# Side-chain substitutions in a minibinder against a cyclic nucleotide-binding domain protein

A phenylalanine near the target's C-terminus sat at one end of the modelled site, on a helical surface rich in leucine, isoleucine and glycine. The target was a cyclic nucleotide-binding domain-containing protein from Flavobacteriaceae, and the binder was a helical minibinder of 94 residues. Every structure and outcome here was computed, and no binding was measured.

Target: MIPTAINLAKLSKAPFFSTLSQEQLEQVAQEAQEYSFDAGEIIRSTDETNNPFWILLYGSWSMKRYLNSTQKPVVYETGRLGSWHGGISLIDTIATAEIKATSHSYIMRVPQDLMAKWIRDGFPIQEHLLKGIAFGGKLLLDHFYSKK

Starting binder: EEEEEEEEEEEEEELKEMLEELKGWAEKVLKFLKKLYDAVVKHGPYGRRHARIIRKWIRLIEELLDELDDDDGDDSGDVLRKFLRVFERILDEL

Folding the sequences together gives this model.
Amino acid sequence: MIPTAINLAKLSKAPFFSTLSQEQLEQVAQEAQEYSFDAGEIIRSTDETNNPFWILLYGSWSMKRYLNSTQKPVVYETGRLGSWHGGISLIDTIATAEIKATSHSYIMRVPQDLMAKWIRDGFPIQEHLLKGIAFGGKLLLDHFYSKK
Amino acid sequence: EEEEEEEEEEEEEELKEMLEELKGWAEKVLKFLKKLYDAVVKHGPYGRRHARIIRKWIRLIEELLDELDDDDGDDSGDVLRKFLRVFERILDEL
């Protein structure tokens, strides 16, 4: 992955950030880091205690989460800009989810303490976090129903 | 018949693993939602609107976890069905 400069015009068009003021967008660009990824390149969530949020700004990615024991992994691929992974320990006490670019992509890394700061500063991003959590639940539910 | 018993035993273990995974997810989401609620409740009409949504989710997840505690002695299939019913209620609130 290669660090890239955040483009404010591109950032303002990503749904996760589209309602931010110009001043808030400038703070995002100063405080977070964007990376470019080639197709097939692994975006890692680490098994460290400070698992960051990853937010898709351009391109597409897939997530593969290994469940306990004999369960098939949950696999999901999307190009929906503003979608995110990580942040709330979507990985329990064992093994990380694999997150991989499926096309040339630009993805923002946001440490958990930085996301918390943005929420405390009143950035209008809570809806996007809730939608991601709800979608994560839907993926698990769909996965279990499909095994039946 | 022996083959049938082995198949039922494997299904029961698979259901227990599914339930454990769902419970783990619910506990992590609950912890995050409580932190998110505390952070947003102070931020004007926008924050208050989302705080109400977050509180509803917290109640639904707490109800889910409470139902899991009330099912002592039930088989894993019954507990999983209760879990999935509550989970679907959570998704319907979106």
């Amino acid at each position: 992955m290669i660090p890239t400069a955040i483009n404010l015009a591109k950032l303002s068009k990503a749904p996760f950030f589209s309602t931010l003021s110009q001043e808030q967008l400038e703070q995002v660009a100063q405080e977070a880091q964007e990376y470019s990824f080639d197709a097939g390149e692994i975006i890692r969530s680490t098994d460290e205690t400070n698992n960051p949020f990853w937010i898709l700004l351009y391109g597409s990615w897939s997530m593969k989460r290994y469940l306990n024991s004999t369960q098939k992994p949950v696999v999901y691929e999307t190009g929906r800009l503003g979608s995110w992974h990580g942040g709330i320990s979507l990985i329990d006490t064992i093994a990380t989810a694999e997150i991989k670019a499926t096309s040339h992509s630009y993805i923002m890394r946001v440490p958990q303490d930085l996301m918390a700061k943005w929420i405390r500063d009143g950035f209008p991003i809570q809806e996007h976090l809730l939608k991601g959590i709800a979608f994560g639940g839907k993926l698990l539910l769909d996965h279990f129903y499909s095994k039946k | 018949e022996e083959e049938e018993e082995e198949e039922e035993e494997e299904e029961e273990e698979e259901l227990k693993e599914m339930l454990e995974e769902l419970k783990g997810w619910a506990e992590k989401v609950l912890k995050f939602l409580k932190k998110l609620y505390d952070a947003v409740v102070k931020h004007g009409p926008y924050g208050r609107r989302h705080a109400r949504i977050i509180r509803k989710w917290i109640r639904l997840i707490e109800e889910l976890l409470d139902e899991l505690d009330d099912d002592d002695g039930d088989d894993s299939g019954d507990v999983l069905r209760k879990f999935l019913r509550v989970f679907e209620r959570i998704l319907d609130e979106l």

Each variant was made from the running best, initially the starting binder, and compared with it. All substitutions were in the binder.

## F32→I

F32, in the binder's first helix, rested against target I88 and I133. F32→I underperformed in silico. No reliable pose emerged, but a shorter, branched side chain may have filled the space less well than the ring.

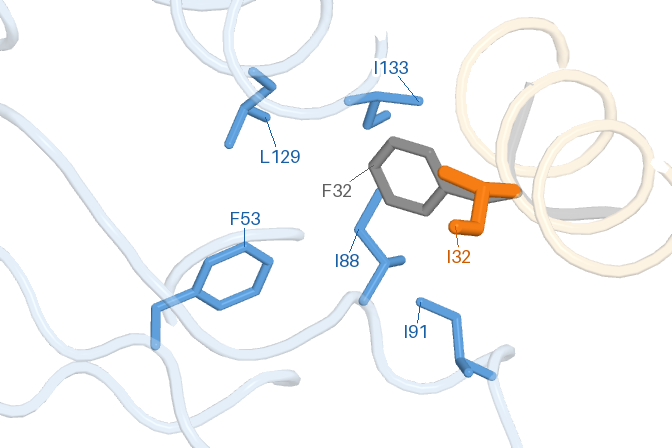
F32→I near target I88 and I133, with the old side chain gray, the new one orange and target residues blue. These views use one predicted model apiece and draw its polar contacts as dashes; some don't hold up in repeat predictions, and the text doesn't count them.

## F32→K

F32→K put a flexible, charged chain in place of the ring beside those isoleucines. The variant was far inferior by the score and also lacked a dependable pose. Losing aromatic packing while placing a charge among nonpolar groups was a plausible cause.

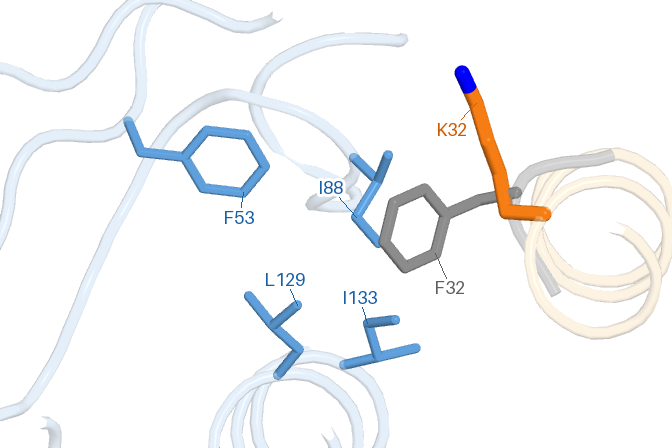
F32→K with target F53, I88, L129 and I133.

## M18→Q and L22→P

Earlier in the first helix, M18 touched target Q71, F144 and K147, while L22 met L140 and F144. Together, M18→Q and L22→P were predicted to destabilize the complex severely. The binder's placement was uncertain. Proline disrupts helices and glutamine is more polar than methionine, so either could have contributed.

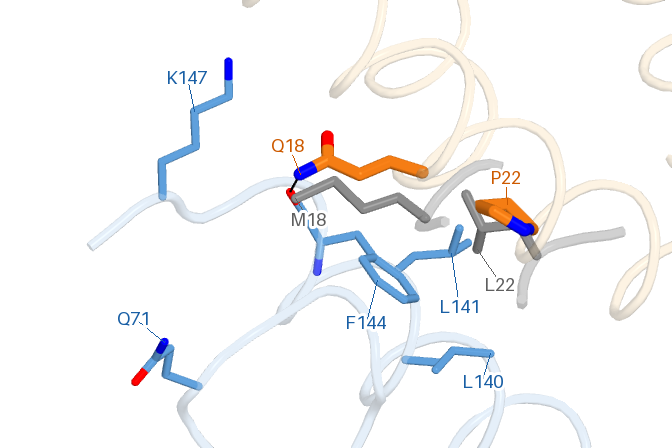
M18→Q and L22→P with target Q71, L140, L141, F144 and K147.

## A39→L

A39, late in the first helix, only grazed target I119. A39→L was predicted to boost binding greatly and became the running best. Leucine reached target A116, I119 and R120, apparently covering surface that alanine had left open. Elsewhere, binder L36 lost contact with I119, and binder K28 formed a salt bridge with target D92.

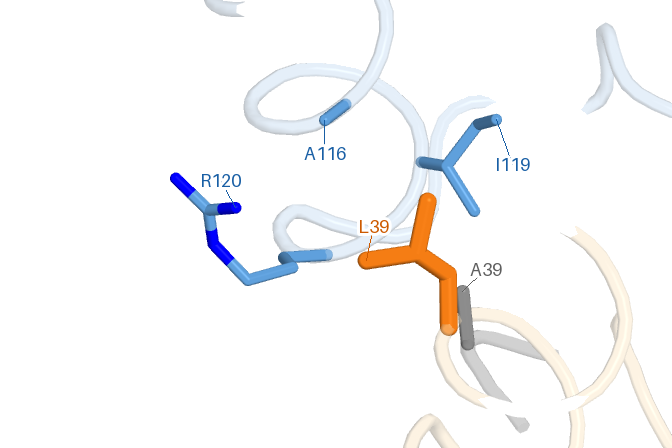
A39→L with target A116, I119 and R120.

## K28→G

Besides its salt bridge with D92, first-helix K28 leaned on target S89. K28→G left predicted binding essentially unchanged and was not retained. Glycine merely brushed target L90 and I91. The salt bridge was evidently dispensable, perhaps because water competes well for exposed charges.

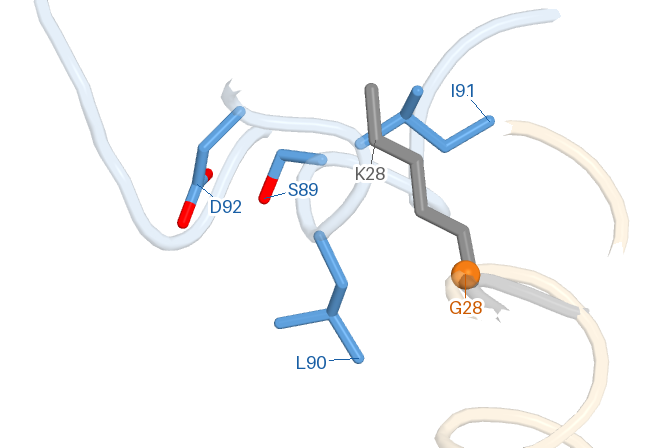
K28→G with target S89, L90, I91 and D92.

## L84→R

In the binder's third helix, L84 lay against target Y145. L84→R performed about equally in silico, so leucine stayed. Arginine still met Y145, its long aliphatic stem probably standing in for leucine.

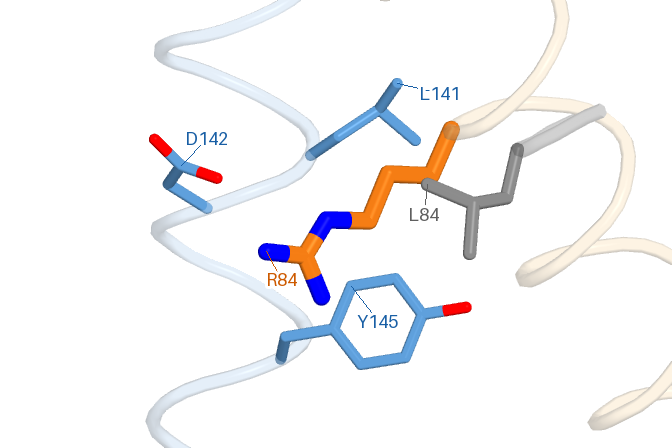
L84→R with target L141, D142 and Y145.

## G44→Q

G44, in the loop after the first helix, had no persistent target contact. G44→Q was predicted to stabilize the complex and was carried forward. Glutamine hydrogen-bonded to the target backbone at I119 and F123 and nestled against I119, G122 and Q126. Binder H50 gained hydrogen bonds to target Q126 and E127, although others disappeared, including that from binder H43 to the target's R120 backbone. The new amide probably helped by satisfying exposed backbone groups.

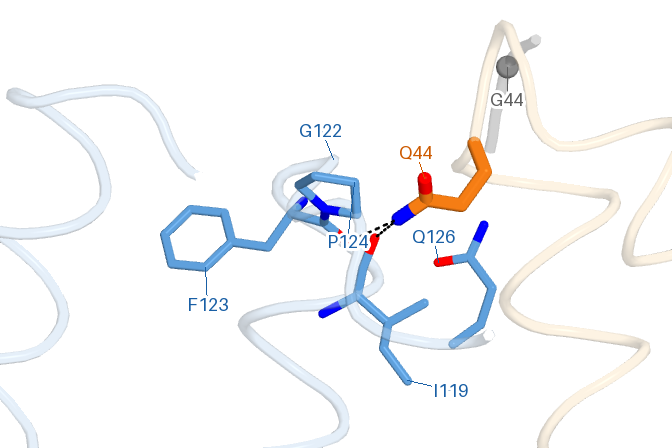
G44→Q with target I119, G122, F123, P124 and Q126.

## L33→Y

First-helix L33 made only glancing contact with target L130 and I133. With L33→Y, the design underperformed badly in silico and was dropped. Tyrosine pressed against both residues, while binder Q44 no longer packed against target Q126. The larger ring may have shifted the fit or brought its hydroxyl into nonpolar surroundings.

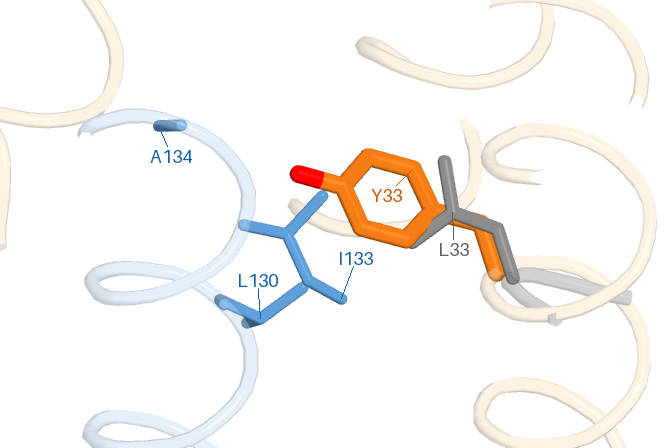
L33→Y with target L130, I133 and A134.

## H50→S

H50, in the second helix, touched and hydrogen-bonded to target Q126 and E127. H50→S was comparable by the score, and histidine remained. Serine kept the bond to Q126, while binder R49 formed a salt bridge with E127, possibly compensating for the lost contact.

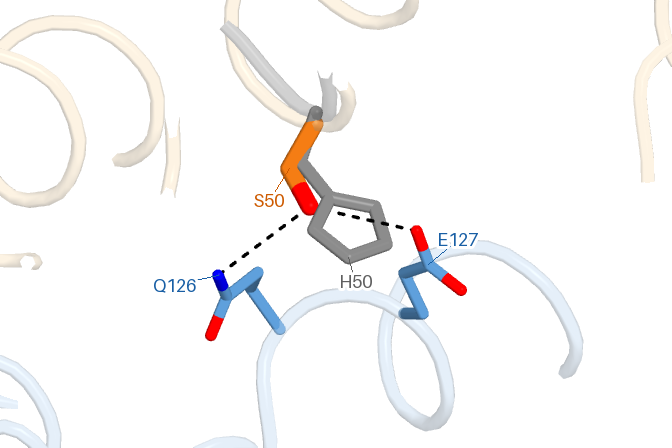
H50→S with target Q126 and E127.

## L33→F

L33→F replaced the leucine skimming target L130 and I133 with a ring lacking a hydroxyl. It was predicted to diminish binding, though less than tyrosine had. Phenylalanine also packed against both residues. Since both rings fared poorly, their bulk or shape probably suited this position less than leucine did, with the hydroxyl perhaps adding a penalty.

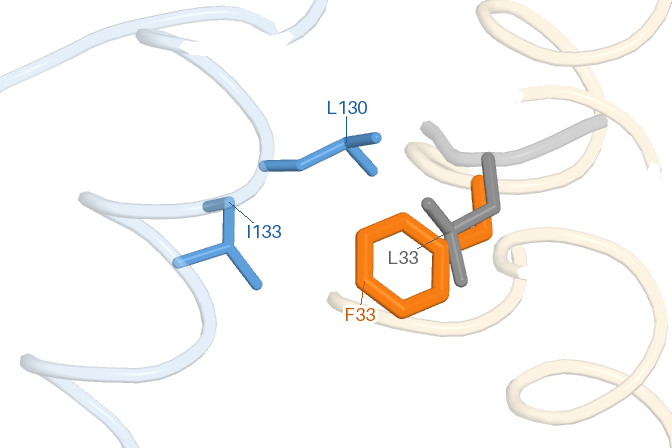
L33→F with target L130 and I133.

## L84→F

L84→F introduced a ring where leucine met target Y145. The prediction hardly moved, and the running best stood. Phenylalanine settled against target L141 instead, seemingly exchanging one nonpolar contact for an equivalent one.

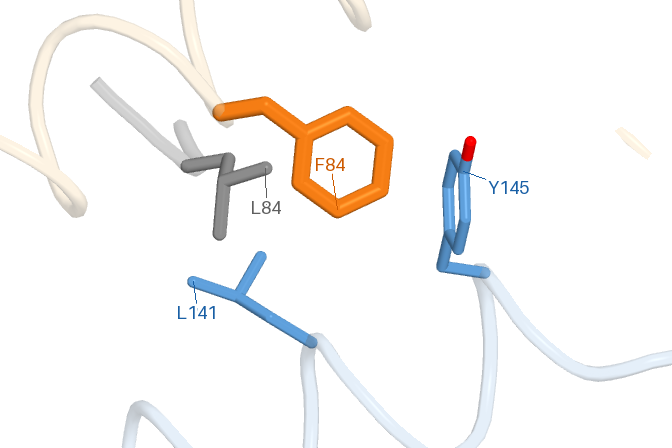
L84→F with target L141 and Y145.

## E14→Y and L33→G

E14, early in the first helix, now only skirted target Q71 and K147, and L33 still lay lightly on L130 and I133. Combining E14→Y with L33→G gave a variant much inferior by the score. Tyrosine touched K147, whereas glycine had no lasting contact. Binder F32 parted from target F53, and binder L91 from target K138. Glycine may have loosened the helix or left a cavity, but neither substitution was tested alone.

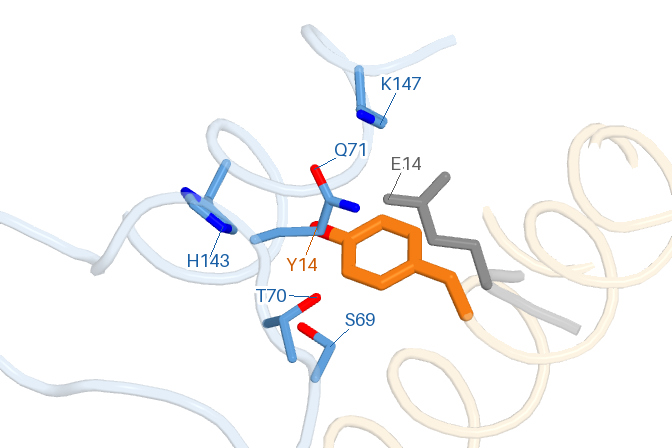
E14→Y with target S69, T70, Q71, H143 and K147.

## E14→D

E14→D shortened the acidic side chain beside target Q71 and K147. It had no appreciable effect on predicted binding and was not adopted. Aspartate formed a salt bridge with K147, but this peripheral pairing appeared to add little.

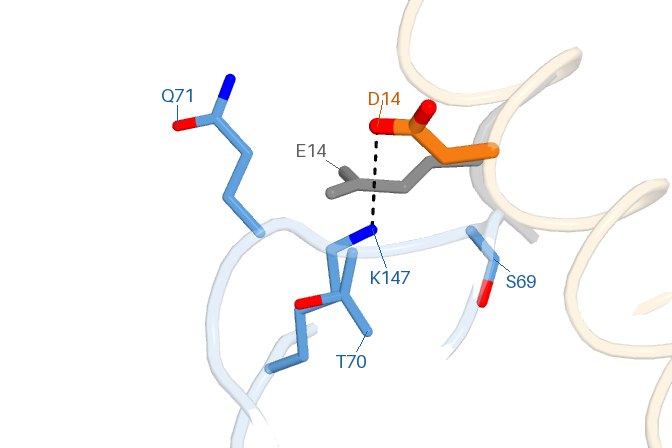
E14→D with target S69, T70, Q71 and K147.

## H43→Y and F87→Q

H43, at the end of the first helix, contacted target R120, and third-helix F87 covered target G137 and L141. The variant with H43→Y and F87→Q outperformed the running best in silico and replaced it. Tyrosine remained against R120. Glutamine preserved the contacts with G137 and L141 and added a hydrogen bond to the target's A134 backbone, which a phenyl ring cannot make. That bond or better packing on R120 could have helped, but the contributions were not separated.

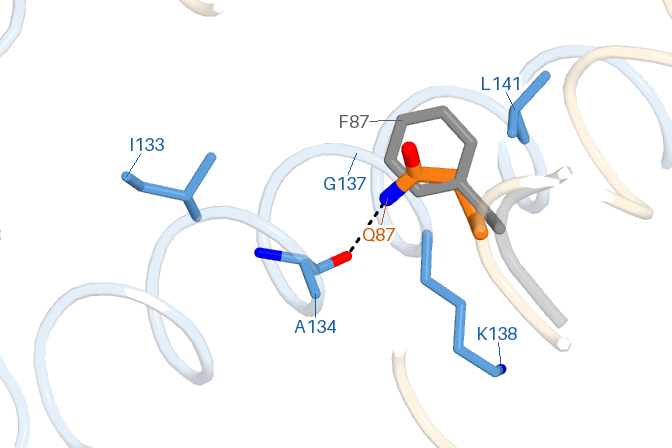
F87→Q with target I133, A134, G137, K138 and L141.

## L84→R in the Y43/Q87 background

L84 now touched both target L141 and Y145. Here L84→R was predicted neither to stabilize nor to destabilize the complex, and leucine was kept. Arginine maintained both contacts, suggesting a position open enough for its charged tip to reach water.

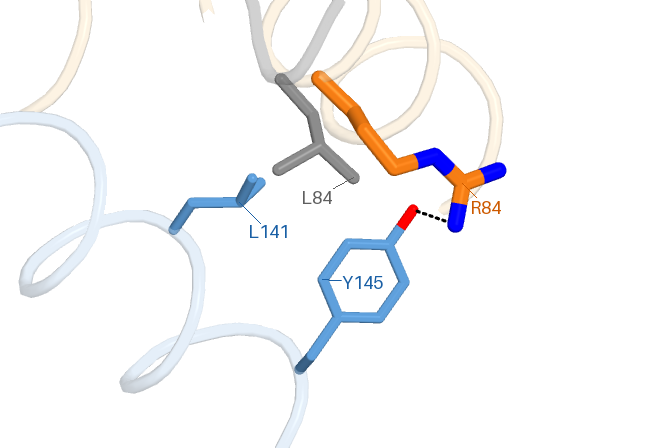
L84→R with target L141 and Y145.

## K28→G and L80→I

K28 now lay close to the like-charged target R65, while third-helix L80 lightly touched target L141, F144 and Y145. K28→G with L80→I roughly matched the running best by the score and was set aside. Glycine grazed target I88 and L90, and isoleucine brushed L141 and Y145. Both positions seemed marginal, although opposing effects could have cancelled.

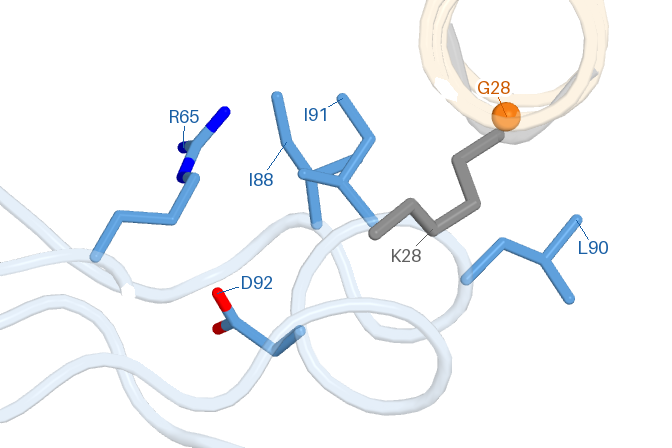
K28→G with target R65, I88, L90, I91 and D92.

## The resulting design

The best design overall carried A39→L, G44→Q, H43→Y and F87→Q. It was far superior to the starting binder by the score, and its interface was modelled with confidence.

Final binder: EEEEEEEEEEEEEELKEMLEELKGWAEKVLKFLKKLYDLVVKYQPYGRRHARIIRKWIRLIEELLDELDDDDGDDSGDVLRKFLRVQERILDEL

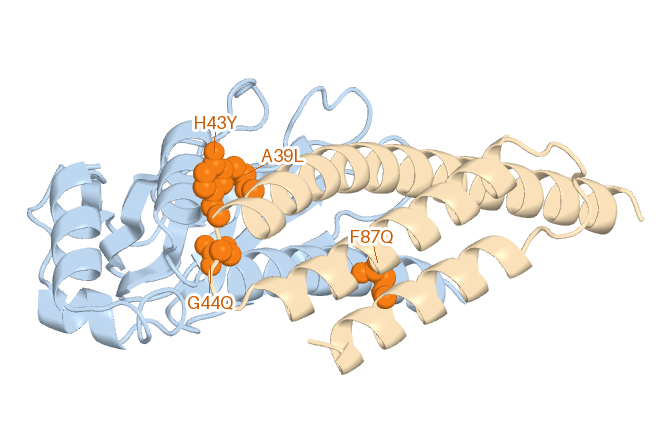
The final complex, with the target pale blue, the binder pale orange and side chains that differ from the start as orange spheres.

## What the predictions favored

The predictions favored a nonpolar face along the binder's first helix, with phenylalanine at 32 against target F53, I88 and I133, and leucine at 39 against A116, I119 and R120. Binder M18 and L22 covered target F144, though they were only tested together. Binder W25, L36 and W57 extended the packing but were never varied.

Polar side chains appeared most useful where they reached the target's backbone. Glutamine at binder position 44 was favored beside I119 and F123, and glutamine at 87, bonded to A134, was favored jointly with tyrosine at 43. Binder positions 14, 28, 50 and 84 tolerated change, and salt bridges at the rim made little predicted difference.

The predictions argued against isoleucine or lysine at 32 and aromatic rings at 33, where leucine fared best despite its light contact. Proline at 22 and glycine at 33 also warranted caution, although each was seen only alongside another substitution.